The target is the carrier domain of the polyketide synthase ThaH from Burkholderia thailandensis.

Target sequence: GLVGGLEGEVLALWRETLKVGDIGPTDGFFDAGGDSILAVALAARIEQRFGVTFSATTLFKYACVRDIAGYIASAE

Starting antibody Fv, numbered sequentially along each chain: VH: QVQLQQPGAELVKPGASVRLSCKASGYTFTSKNIYWVRQRPGQGLQSIGGINPKFGATNFNERFKTKATLTVDKSSSIAYLQLNSLTSEDSAVYYCTRGRYTYYGLLYTYWGQGTLVTVSA VL: DIQMTQTTSSLSASLGDRVTISCRASQDIDGYLNWYQQKPDGTVKLLIYYASSLHSGVSSRFSGSGSGTDYSLTIKNLEQEDIATYFCQQKFPYLGTFGGGTKLEIK

A model of the two together, with the target as the first chain:
């Protein structure tokens, strides 16, 4: 089924960035095939979509869709 | 104290373009996205798209990709919606709204008063 | 491509009544549904998010419920200020889609 809310929006950006379809909200970015180049790309997409400060180093701390969603929501 | 100020009305001719303004105040303009929503007479609300004021990045509802252009002026804290090649079908009230992301998604929590665009020969 | 249907386009009720406004999604939206109020003068405000969570500053006379594809907004003890059009909105994909609205009038 669809994943809704902020997790769903973040998951869509992940799937576009990693080119994978079978990933859940608790899967780690680097465990799912991410690397430092993809981390920069994902961070830029997050920053541009949601209007929050987000870098590749932020992604090391918030390494799954659920944690990223929590970060974005708390940045309000 | 967040406010989004829009002009009340615009009268335009078919085939022309119009640029609608949304003046933001009461917060750091570049910290939140601005979204635009349309309501044609007697009809429901339609999301047009949104813009990230810091980077200028936009997202559009598919049906508005060629009709609408979104821009900002960071120094003036103004978001703009430009509508091109106007027809009578574009006559509507156009709202700007500031989005707030929660864990459960985007909420349109602050709304401008809307601009009535009338396209008339 | 999720369509939102508000079958009742117009509803009349008396002051003090309890009214329920329905909204149906074309597929399961797992509670990701908001309700907005548009007053006759055109002002719009958020009432309910995530099907049942009351937005800050909104009267507790408003409540939301539902799951899956079927959702509703309930207004208790109807007041004159509740004259408005009520829109549901699903949040799939990013911008979501709105229902057609239900106009509430007081007899």
């Amino acid at each position: 089924g669809l994943v809704g809310g902020l997790e769903g929006e973040v998951l869509a950006l992940w799937r576009e960035t990693l080119k994978v379809g079978d990933i859940g909200p608790t899967d780690g970015f680097f465990d799912a095939g991410g690397d430092s180049i993809l981390a920069v790309a994902l961070a830029a997409r997050i920053e541009q979509r949601f209007g929050v400060t987000f870098s590749a180093t932020t992604l090391f701390k918030y390494a799954c869709v659920r944690d990223i969603a929590g970060y974005i929501a708390s940045a309000e | 104290q967040v406010q989004l100020q829009q002009p009340g009305a615009e009268l335009v001719k078919p085939g022309a373009s119009v640029r609608l303004s949304c003046k933001a105040s009461g917060y750091t303009f570049t910290s939140k996205n601005i979204y635009w929503v349309r309501q044609r007479p007697g009809q429901g609300l339609q999301s047009i798209g949104g813009i990230n004021p810091k980077f200028g990045a936009t997202n559009f509802n598919e049906r508005f990709k060629t009709k609408a252009t979104l821009t900002v002026d960071k120094s003036s804290s103004i978001a703009y919606l430009q509508l091109n090649s106007l027809t009578s079908e574009d006559s509507a009230v156009y709202y700007c709204t500031r989005g707030r992301y929660t864990y459960y998604g985007l909420l349109y929590t602050y709304w401008g008063q809307g601009t009535l665009v009338t396209v008339s020969a | 491509d999720i369509q939102m249907t508000q079958t009742t386009s117009s509803l009349s009720a008396s002051l003090g009544d309890r009214v329920t406004i329905s909204c149906r999604a074309s597929q399961d939206i797992d509670g990701y549904l908001n309700w907005y109020q548009q007053k006759p003068d055109g002002t719009v405000k958020l009432l309910i998010y995530y099907a049942s969570s009351l937005h800050s500053g909104v009267s507790s006379r408003f409540s939301g419920s539902g799951s899956g594809t079927d959702y509703s907004l309930t207004i208790k003890n109807l007041e004159q200020e509740d004259i408005a059009t009520y829109f549901c909105q699903q949040k799939f994909p990013y911008l979501g889609t709105f229902g057609g609205g239900t106009k509430l009038e007081i007899k």

All structures and binding outcomes here are computed predictions, untested by experiment.

The first step mutates heavy-chain tyrosine 101 to proline, and what you get is a decline in predicted binding. From its place in CDR-H3, the tyrosine lies against the target's helical residues Leu6, Glu9, Phe50 and Ile72 and hydrogen-bonds to Glu9. The proline variant cannot be placed reliably on the target, so its contacts are unknown, but losing a broad ring from this mostly hydrophobic patch is a plausible cost. The starting sequence remains the working design.

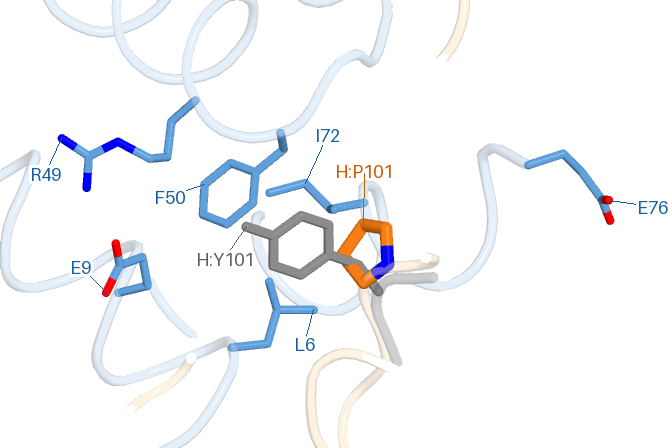
Heavy-chain tyrosine 101 to proline, with the old side chain gray, the new one orange, and target residues including Leu6, Glu9, Phe50 and Ile72 blue. Throughout, dashed lines are the polar contacts of just the one model drawn; only those that persist from model to model count as bonds in the text.

The heavy-chain tyrosine 101 to glutamine variant shows much poorer predicted binding. No dependable pose emerges. Glutamine can form hydrogen bonds, but its flexible, polar side chain is probably a poor substitute for a ring against target Leu6, Phe50 and Ile72. The tyrosine stays.

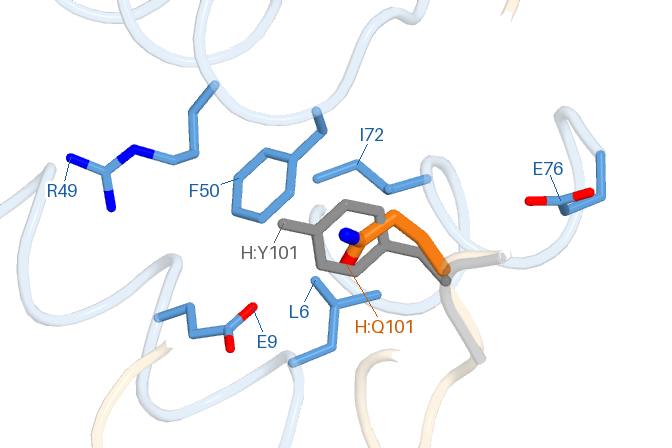
Heavy-chain tyrosine 101 to glutamine, with target Leu6, Glu9, Phe50 and Ile72.

Applied together to the working design, heavy-chain tyrosine 101 to proline and threonine 102 to isoleucine are predicted to favor binding. Pro101 rests on target Leu6 and Ile72, while Ile102, like the threonine, only grazes Leu6 and Ala73. Light-chain Tyr94 trades target Arg49 for Leu6 and Phe50, and heavy-chain Lys32 and Arg100 stop packing against target Glu76.

Since proline alone fares worse, the isoleucine makes the difference in this background. Its slight contacts do not explain why, though it may help shape the loop. Both mutations are carried forward.

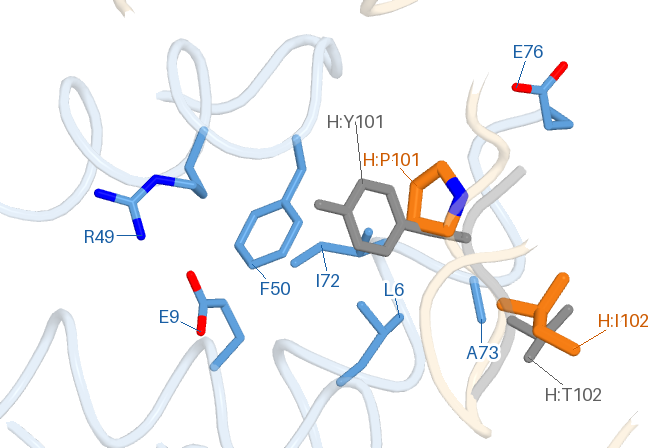
Heavy-chain tyrosine 101 to proline and threonine 102 to isoleucine, with target Leu6, Phe50, Ile72 and Ala73.

For the variant combining heavy-chain glycine 105 to threonine with light-chain tyrosine 94 to serine, the modelled interface binds far worse. Beforehand, Tyr94 in CDR-L3 covers target Leu6, Glu9 and Phe50, and Gly105 skims Gly5 and Leu6. Afterwards, the pose is too uncertain to read. Serine gives up the aromatic surface and threonine may crowd the loop, but their effects cannot be separated. Neither is kept.

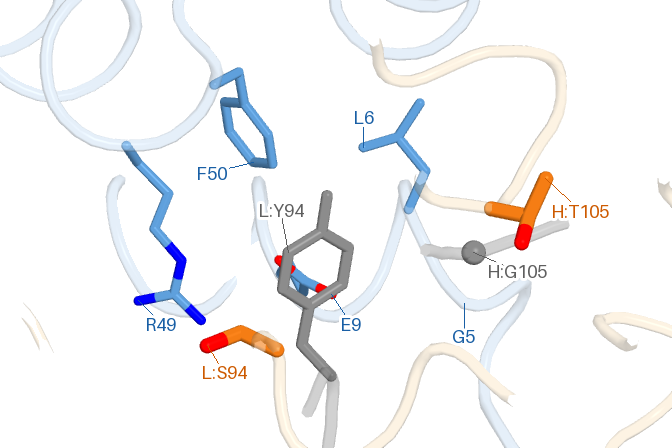
Light-chain tyrosine 94 to serine and heavy-chain glycine 105 to threonine, with target Gly5, Leu6, Glu9 and Phe50.

With heavy-chain lysine 54 to threonine and tyrosine 103 to asparagine, predicted affinity sinks far below that of the working design. Lys54 in CDR-H2 only brushes target Glu47. Tyr103 in CDR-H3 does much more, lying against target Glu7 and Ala69, hydrogen-bonding to Glu7, and forming a backbone-to-backbone hydrogen bond with Leu6. That makes the lost tyrosine the likelier cause, although the mutations come together and the variant has no trustworthy pose. Both are dropped.

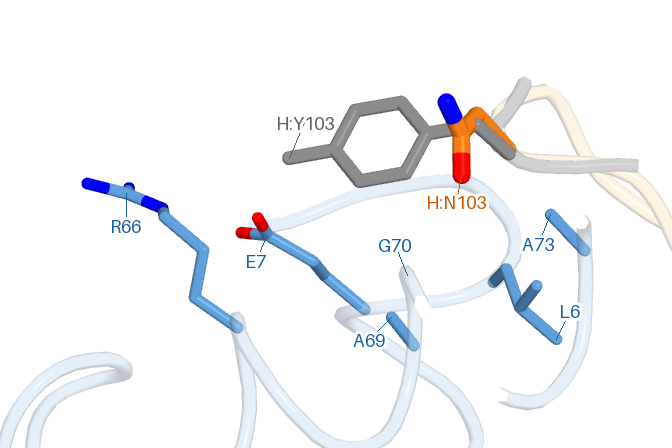
Heavy-chain tyrosine 103 to asparagine, with target Leu6, Glu7, Arg66 and Ala69.

Mutate light-chain proline 93 to glutamate and you get an improvement in predicted binding. Neither residue keeps a steady contact with the target, but the neighboring light-chain Phe92 gains a backbone-to-backbone hydrogen bond with target Gly5. Heavy-chain Pro101 also picks up target Phe50, while it and light-chain Tyr94 lose their packing against Leu6. Proline restricts the backbone, so removing it may let CDR-L3 settle against the target's N-terminal loop. Glu93 joins the working design.

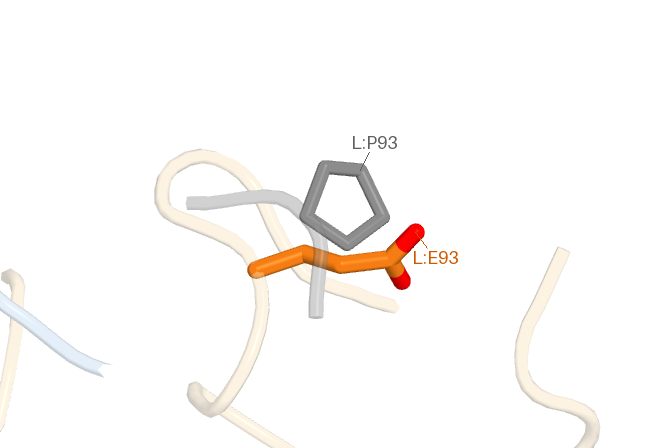
Light-chain proline 93 to glutamate, with no target residue close enough to draw.

The variant with heavy-chain asparagine 33 to leucine and light-chain serine 53 to arginine shows better predicted binding. In CDR-H1, Asn33 hydrogen-bonds to the backbone of target Gln48 and Arg49, whereas leucine lightly touches those residues along with Phe50 and Gly51. Position 53 in CDR-L2 has no lasting target contact before or after. A nonpolar side chain may suit the surroundings of Phe50, but the contacts do not clearly explain the gain, and neither mutation is tested alone. Both are kept.

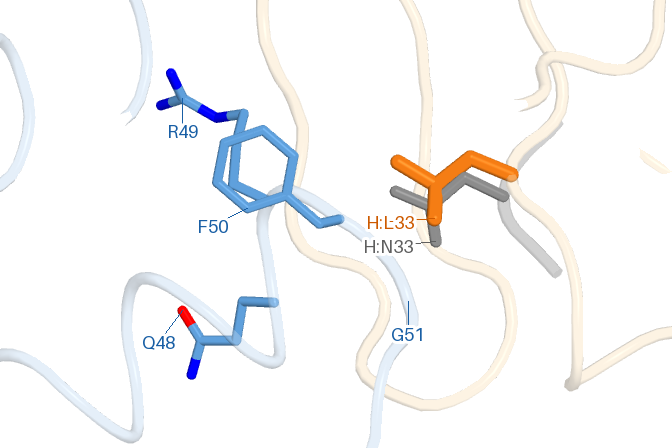
Heavy-chain asparagine 33 to leucine, with target Gln48, Arg49, Phe50 and Gly51.

Applied to the working design, heavy-chain proline 101 to tryptophan is predicted to disfavor binding strongly. The proline at this point sits against target Ile72, and the tryptophan instead reaches Leu6, Glu9 and Phe50. Heavy-chain Leu33 gains packing against target Phe50, but light-chain Tyr94 exchanges Phe50 for Arg49, and heavy-chain Tyr103 loses its backbone bond to Leu6. The large ring seems to make its contacts at its neighbors' expense. Proline stays.

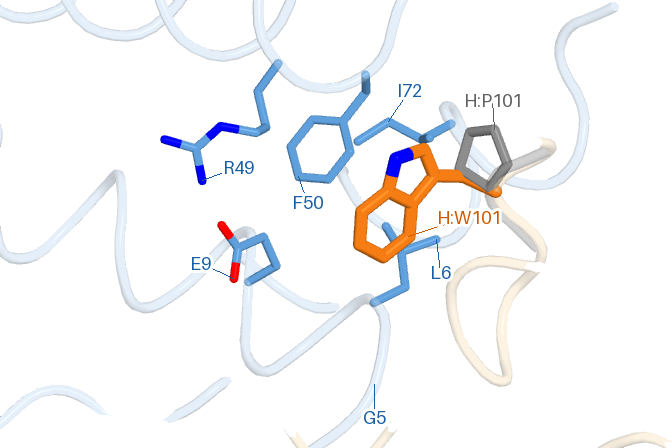
Heavy-chain proline 101 to tryptophan, with target Leu6, Glu9, Phe50 and Ile72.

For the variant with heavy-chain proline 101 to phenylalanine and light-chain phenylalanine 92 to tryptophan, the interface is computed to bind far worse. Trp92 preserves the packing against target Leu2, Val3 and Gly4 and the backbone bond to Gly5. Phe101 meets target Leu6 and Phe50 in place of Ile72. Heavy-chain Asn59 gains a hydrogen bond to target Arg49, but light-chain Tyr94 again loses Phe50.

The resemblance to the previous step suggests that an aromatic ring at 101, workable in the starting design, now competes with Tyr94. A cost from Trp92 cannot be excluded, and both mutations are discarded.

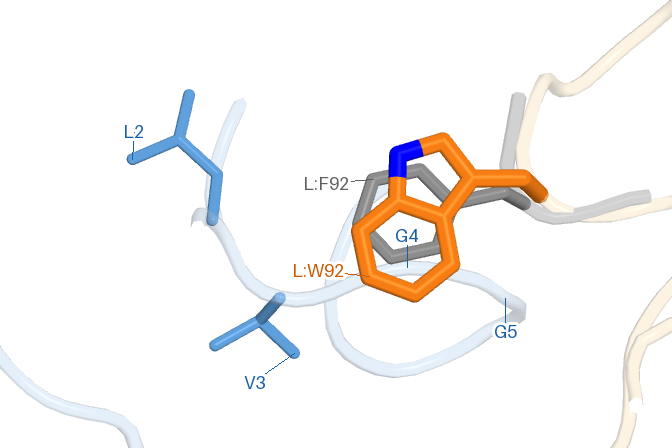
Light-chain phenylalanine 92 to tryptophan, with target Leu2, Val3, Gly4 and Gly5.

The light-chain tyrosine 32 to tryptophan variant's affinity is expected to fall below that of the working design. Either ring at this CDR-L1 position lies against target Gly4 and Gly5, so the contacts leave the decline unexplained. Glycines expose their backbone to a flat ring, and the bulkier indole may simply fit it less well. Tyrosine is retained.

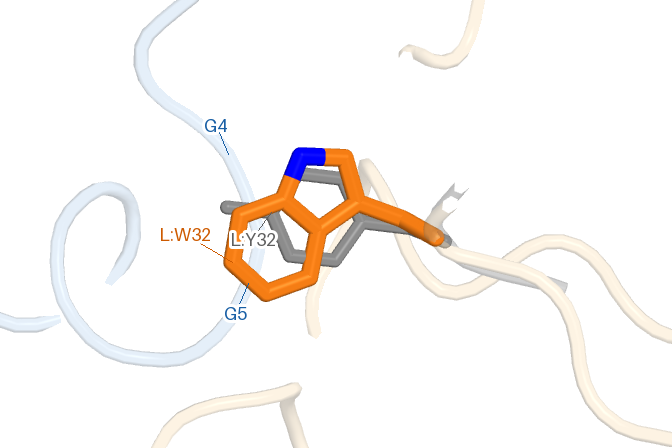
Light-chain tyrosine 32 to tryptophan, with target Gly4 and Gly5.

Introduce heavy-chain tyrosine 103 to arginine and the result is a large decline in predicted binding. The pose shifts, and arginine rests against target Gly5, without the tyrosine's hydrogen bonds to Leu6 and Glu7 or its packing against Glu7 and Ala69. Light-chain Phe92 loses its bond to target Gly5, light-chain Tyr94 leaves Phe50, and heavy-chain Asn59 leaves Arg49, although heavy-chain Arg100 regains packing against Glu76. A positive charge might look like a match for Glu7, yet no salt bridge to it appears. The mutation is dropped.

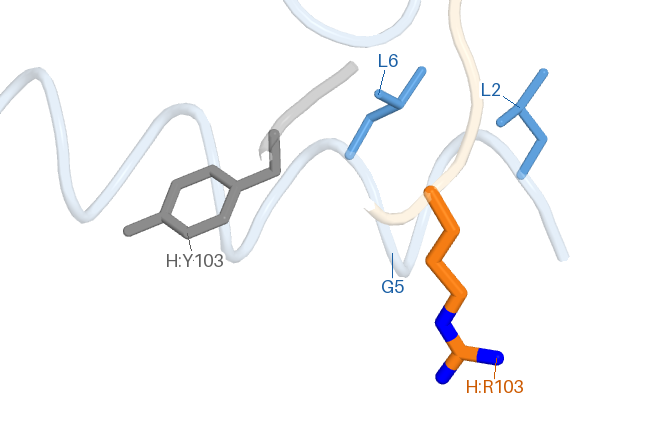
Heavy-chain tyrosine 103 to arginine, with the old binder laid onto the new pose beside target Leu2, Gly5 and Leu6.

The variant with heavy-chain asparagine 59 to methionine and glycine 105 to phenylalanine shows much poorer predicted binding. In the working design, Asn59 in CDR-H2 leans on target Arg49, and Gly105 just reaches Gly5 and Leu6. The variant yields no reliable placement. Both replacements of Gly105 accompany large losses, which hints at tight space or a need for glycine's flexibility, though each comes with another mutation. The working design is unchanged.

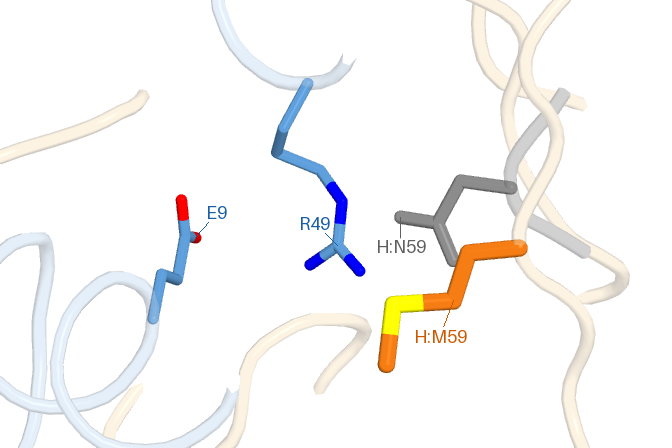
Heavy-chain asparagine 59 to methionine, with target Glu9 and Arg49.

Applied to the working design, heavy-chain serine 31 to glutamine disfavors predicted binding. Both residues make only glancing contact with target Gly51 from CDR-H1, so the contacts offer no explanation. Serine stays.

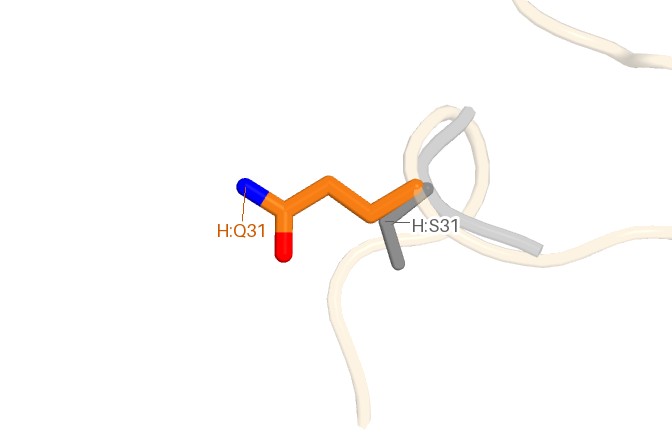
Heavy-chain serine 31 to glutamine, with no target residue near enough to show.

For the light-chain lysine 91 to serine variant, the modelled interface binds better. This CDR-L3 position only brushes target Gly5 in either form. Elsewhere, heavy-chain Leu33 settles against target Phe50, and heavy-chain Pro101 loses its packing against Ile72. Removing a long, charged side chain may let the loops sit together more easily, which would be an indirect effect. Ser91 enters the working design.

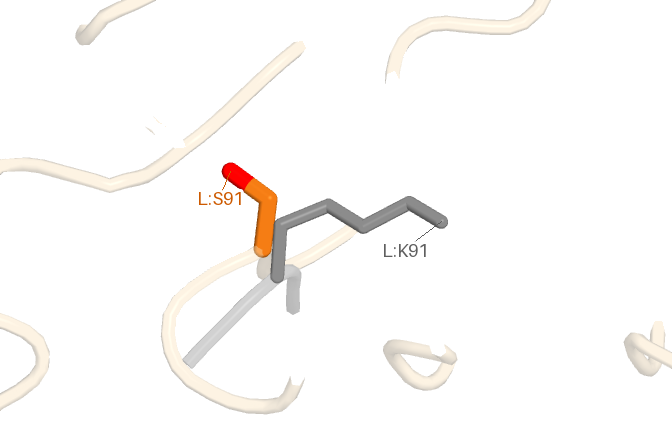
Light-chain lysine 91 to serine, with no target residue within drawing distance.

With heavy-chain phenylalanine 55 to valine and tyrosine 103 to arginine, predicted affinity drops far below that of the working design. Phe55 in CDR-H2 covers target Glu47 and Gln48, whereas valine scarcely reaches Gln48. Heavy-chain Asn52 also loses its packing against Gln48, while heavy-chain Pro101 regains Ile72. Arg103 keeps the backbone bond to target Leu6 this time but still lacks the contacts with Glu7 and Ala69. Because the arginine is very costly alone, valine's share is uncertain. Neither is kept.

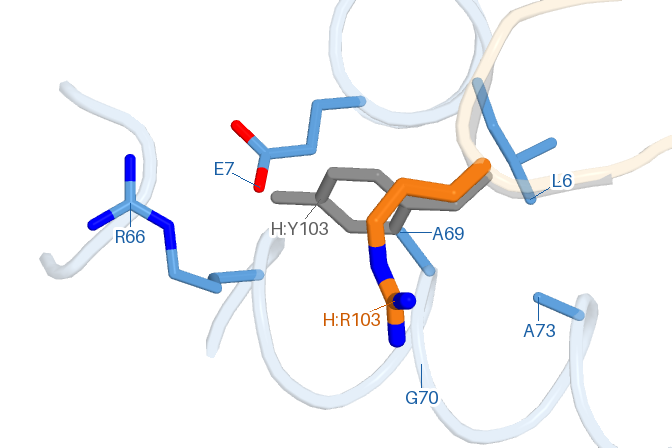
Heavy-chain tyrosine 103 to arginine, with target Leu6, Glu7, Arg66 and Ala69.

The best design overall carries heavy-chain Leu33, Pro101 and Ile102 with light-chain Arg53, Ser91 and Glu93. It is predicted to bind far better than the starting design, and its interface is modelled with confidence.

Final sequence: VH: QVQLQQPGAELVKPGASVRLSCKASGYTFTSKLIYWVRQRPGQGLQSIGGINPKFGATNFNERFKTKATLTVDKSSSIAYLQLNSLTSEDSAVYYCTRGRPIYYGLLYTYWGQGTLVTVSA VL: DIQMTQTTSSLSASLGDRVTISCRASQDIDGYLNWYQQKPDGTVKLLIYYASRLHSGVSSRFSGSGSGTDYSLTIKNLEQEDIATYFCQQSFEYLGTFGGGTKLEIK

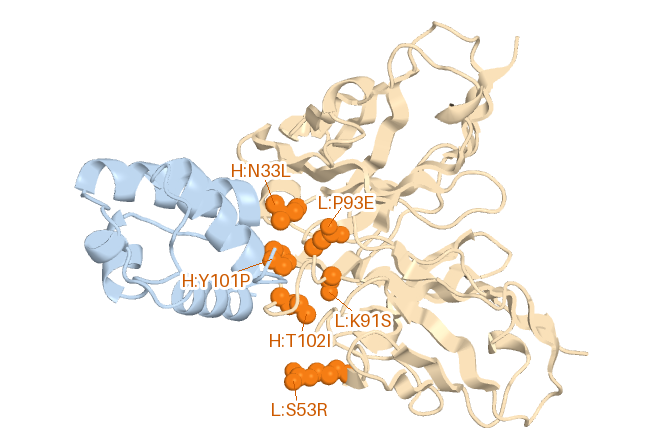
The whole final complex, with the target pale blue, the binder pale orange, and side chains that differ from the start as orange spheres.

Against this target, the predictions favor aromatic side chains along the N-terminal loop and the helix that follows it. Heavy-chain Tyr103 supplies a ring and hydrogen bonding at target Leu6, Glu7 and Ala69. Light-chain Tyr32 and Phe92 cover the stretch from target Leu2 to Gly5, and light-chain Tyr94 spans Glu9 and Phe50. Also around target Phe50, the favored combination uses the smaller nonpolar heavy-chain Leu33 and Pro101, with the proline supported by Ile102. Heavy-chain Asn52, Phe55, Ala57 and Asn59 provide hydrogen bonds and packing from target Glu47 to Arg49, and the positively charged heavy-chain Lys32 and Arg100 form salt bridges with target Glu76. Light-chain Ser91 and Glu93 are favored despite little or no direct contact, probably through loop shape.

The predictions argue against replacing heavy-chain Tyr103, putting glutamine at heavy-chain 31 or 101, returning an aromatic ring to 101 in the remodelled binder, or enlarging light-chain Tyr32 to tryptophan. Heavy-chain Gly105 and light-chain Tyr94 also seem best left alone, though that evidence comes only from paired mutations.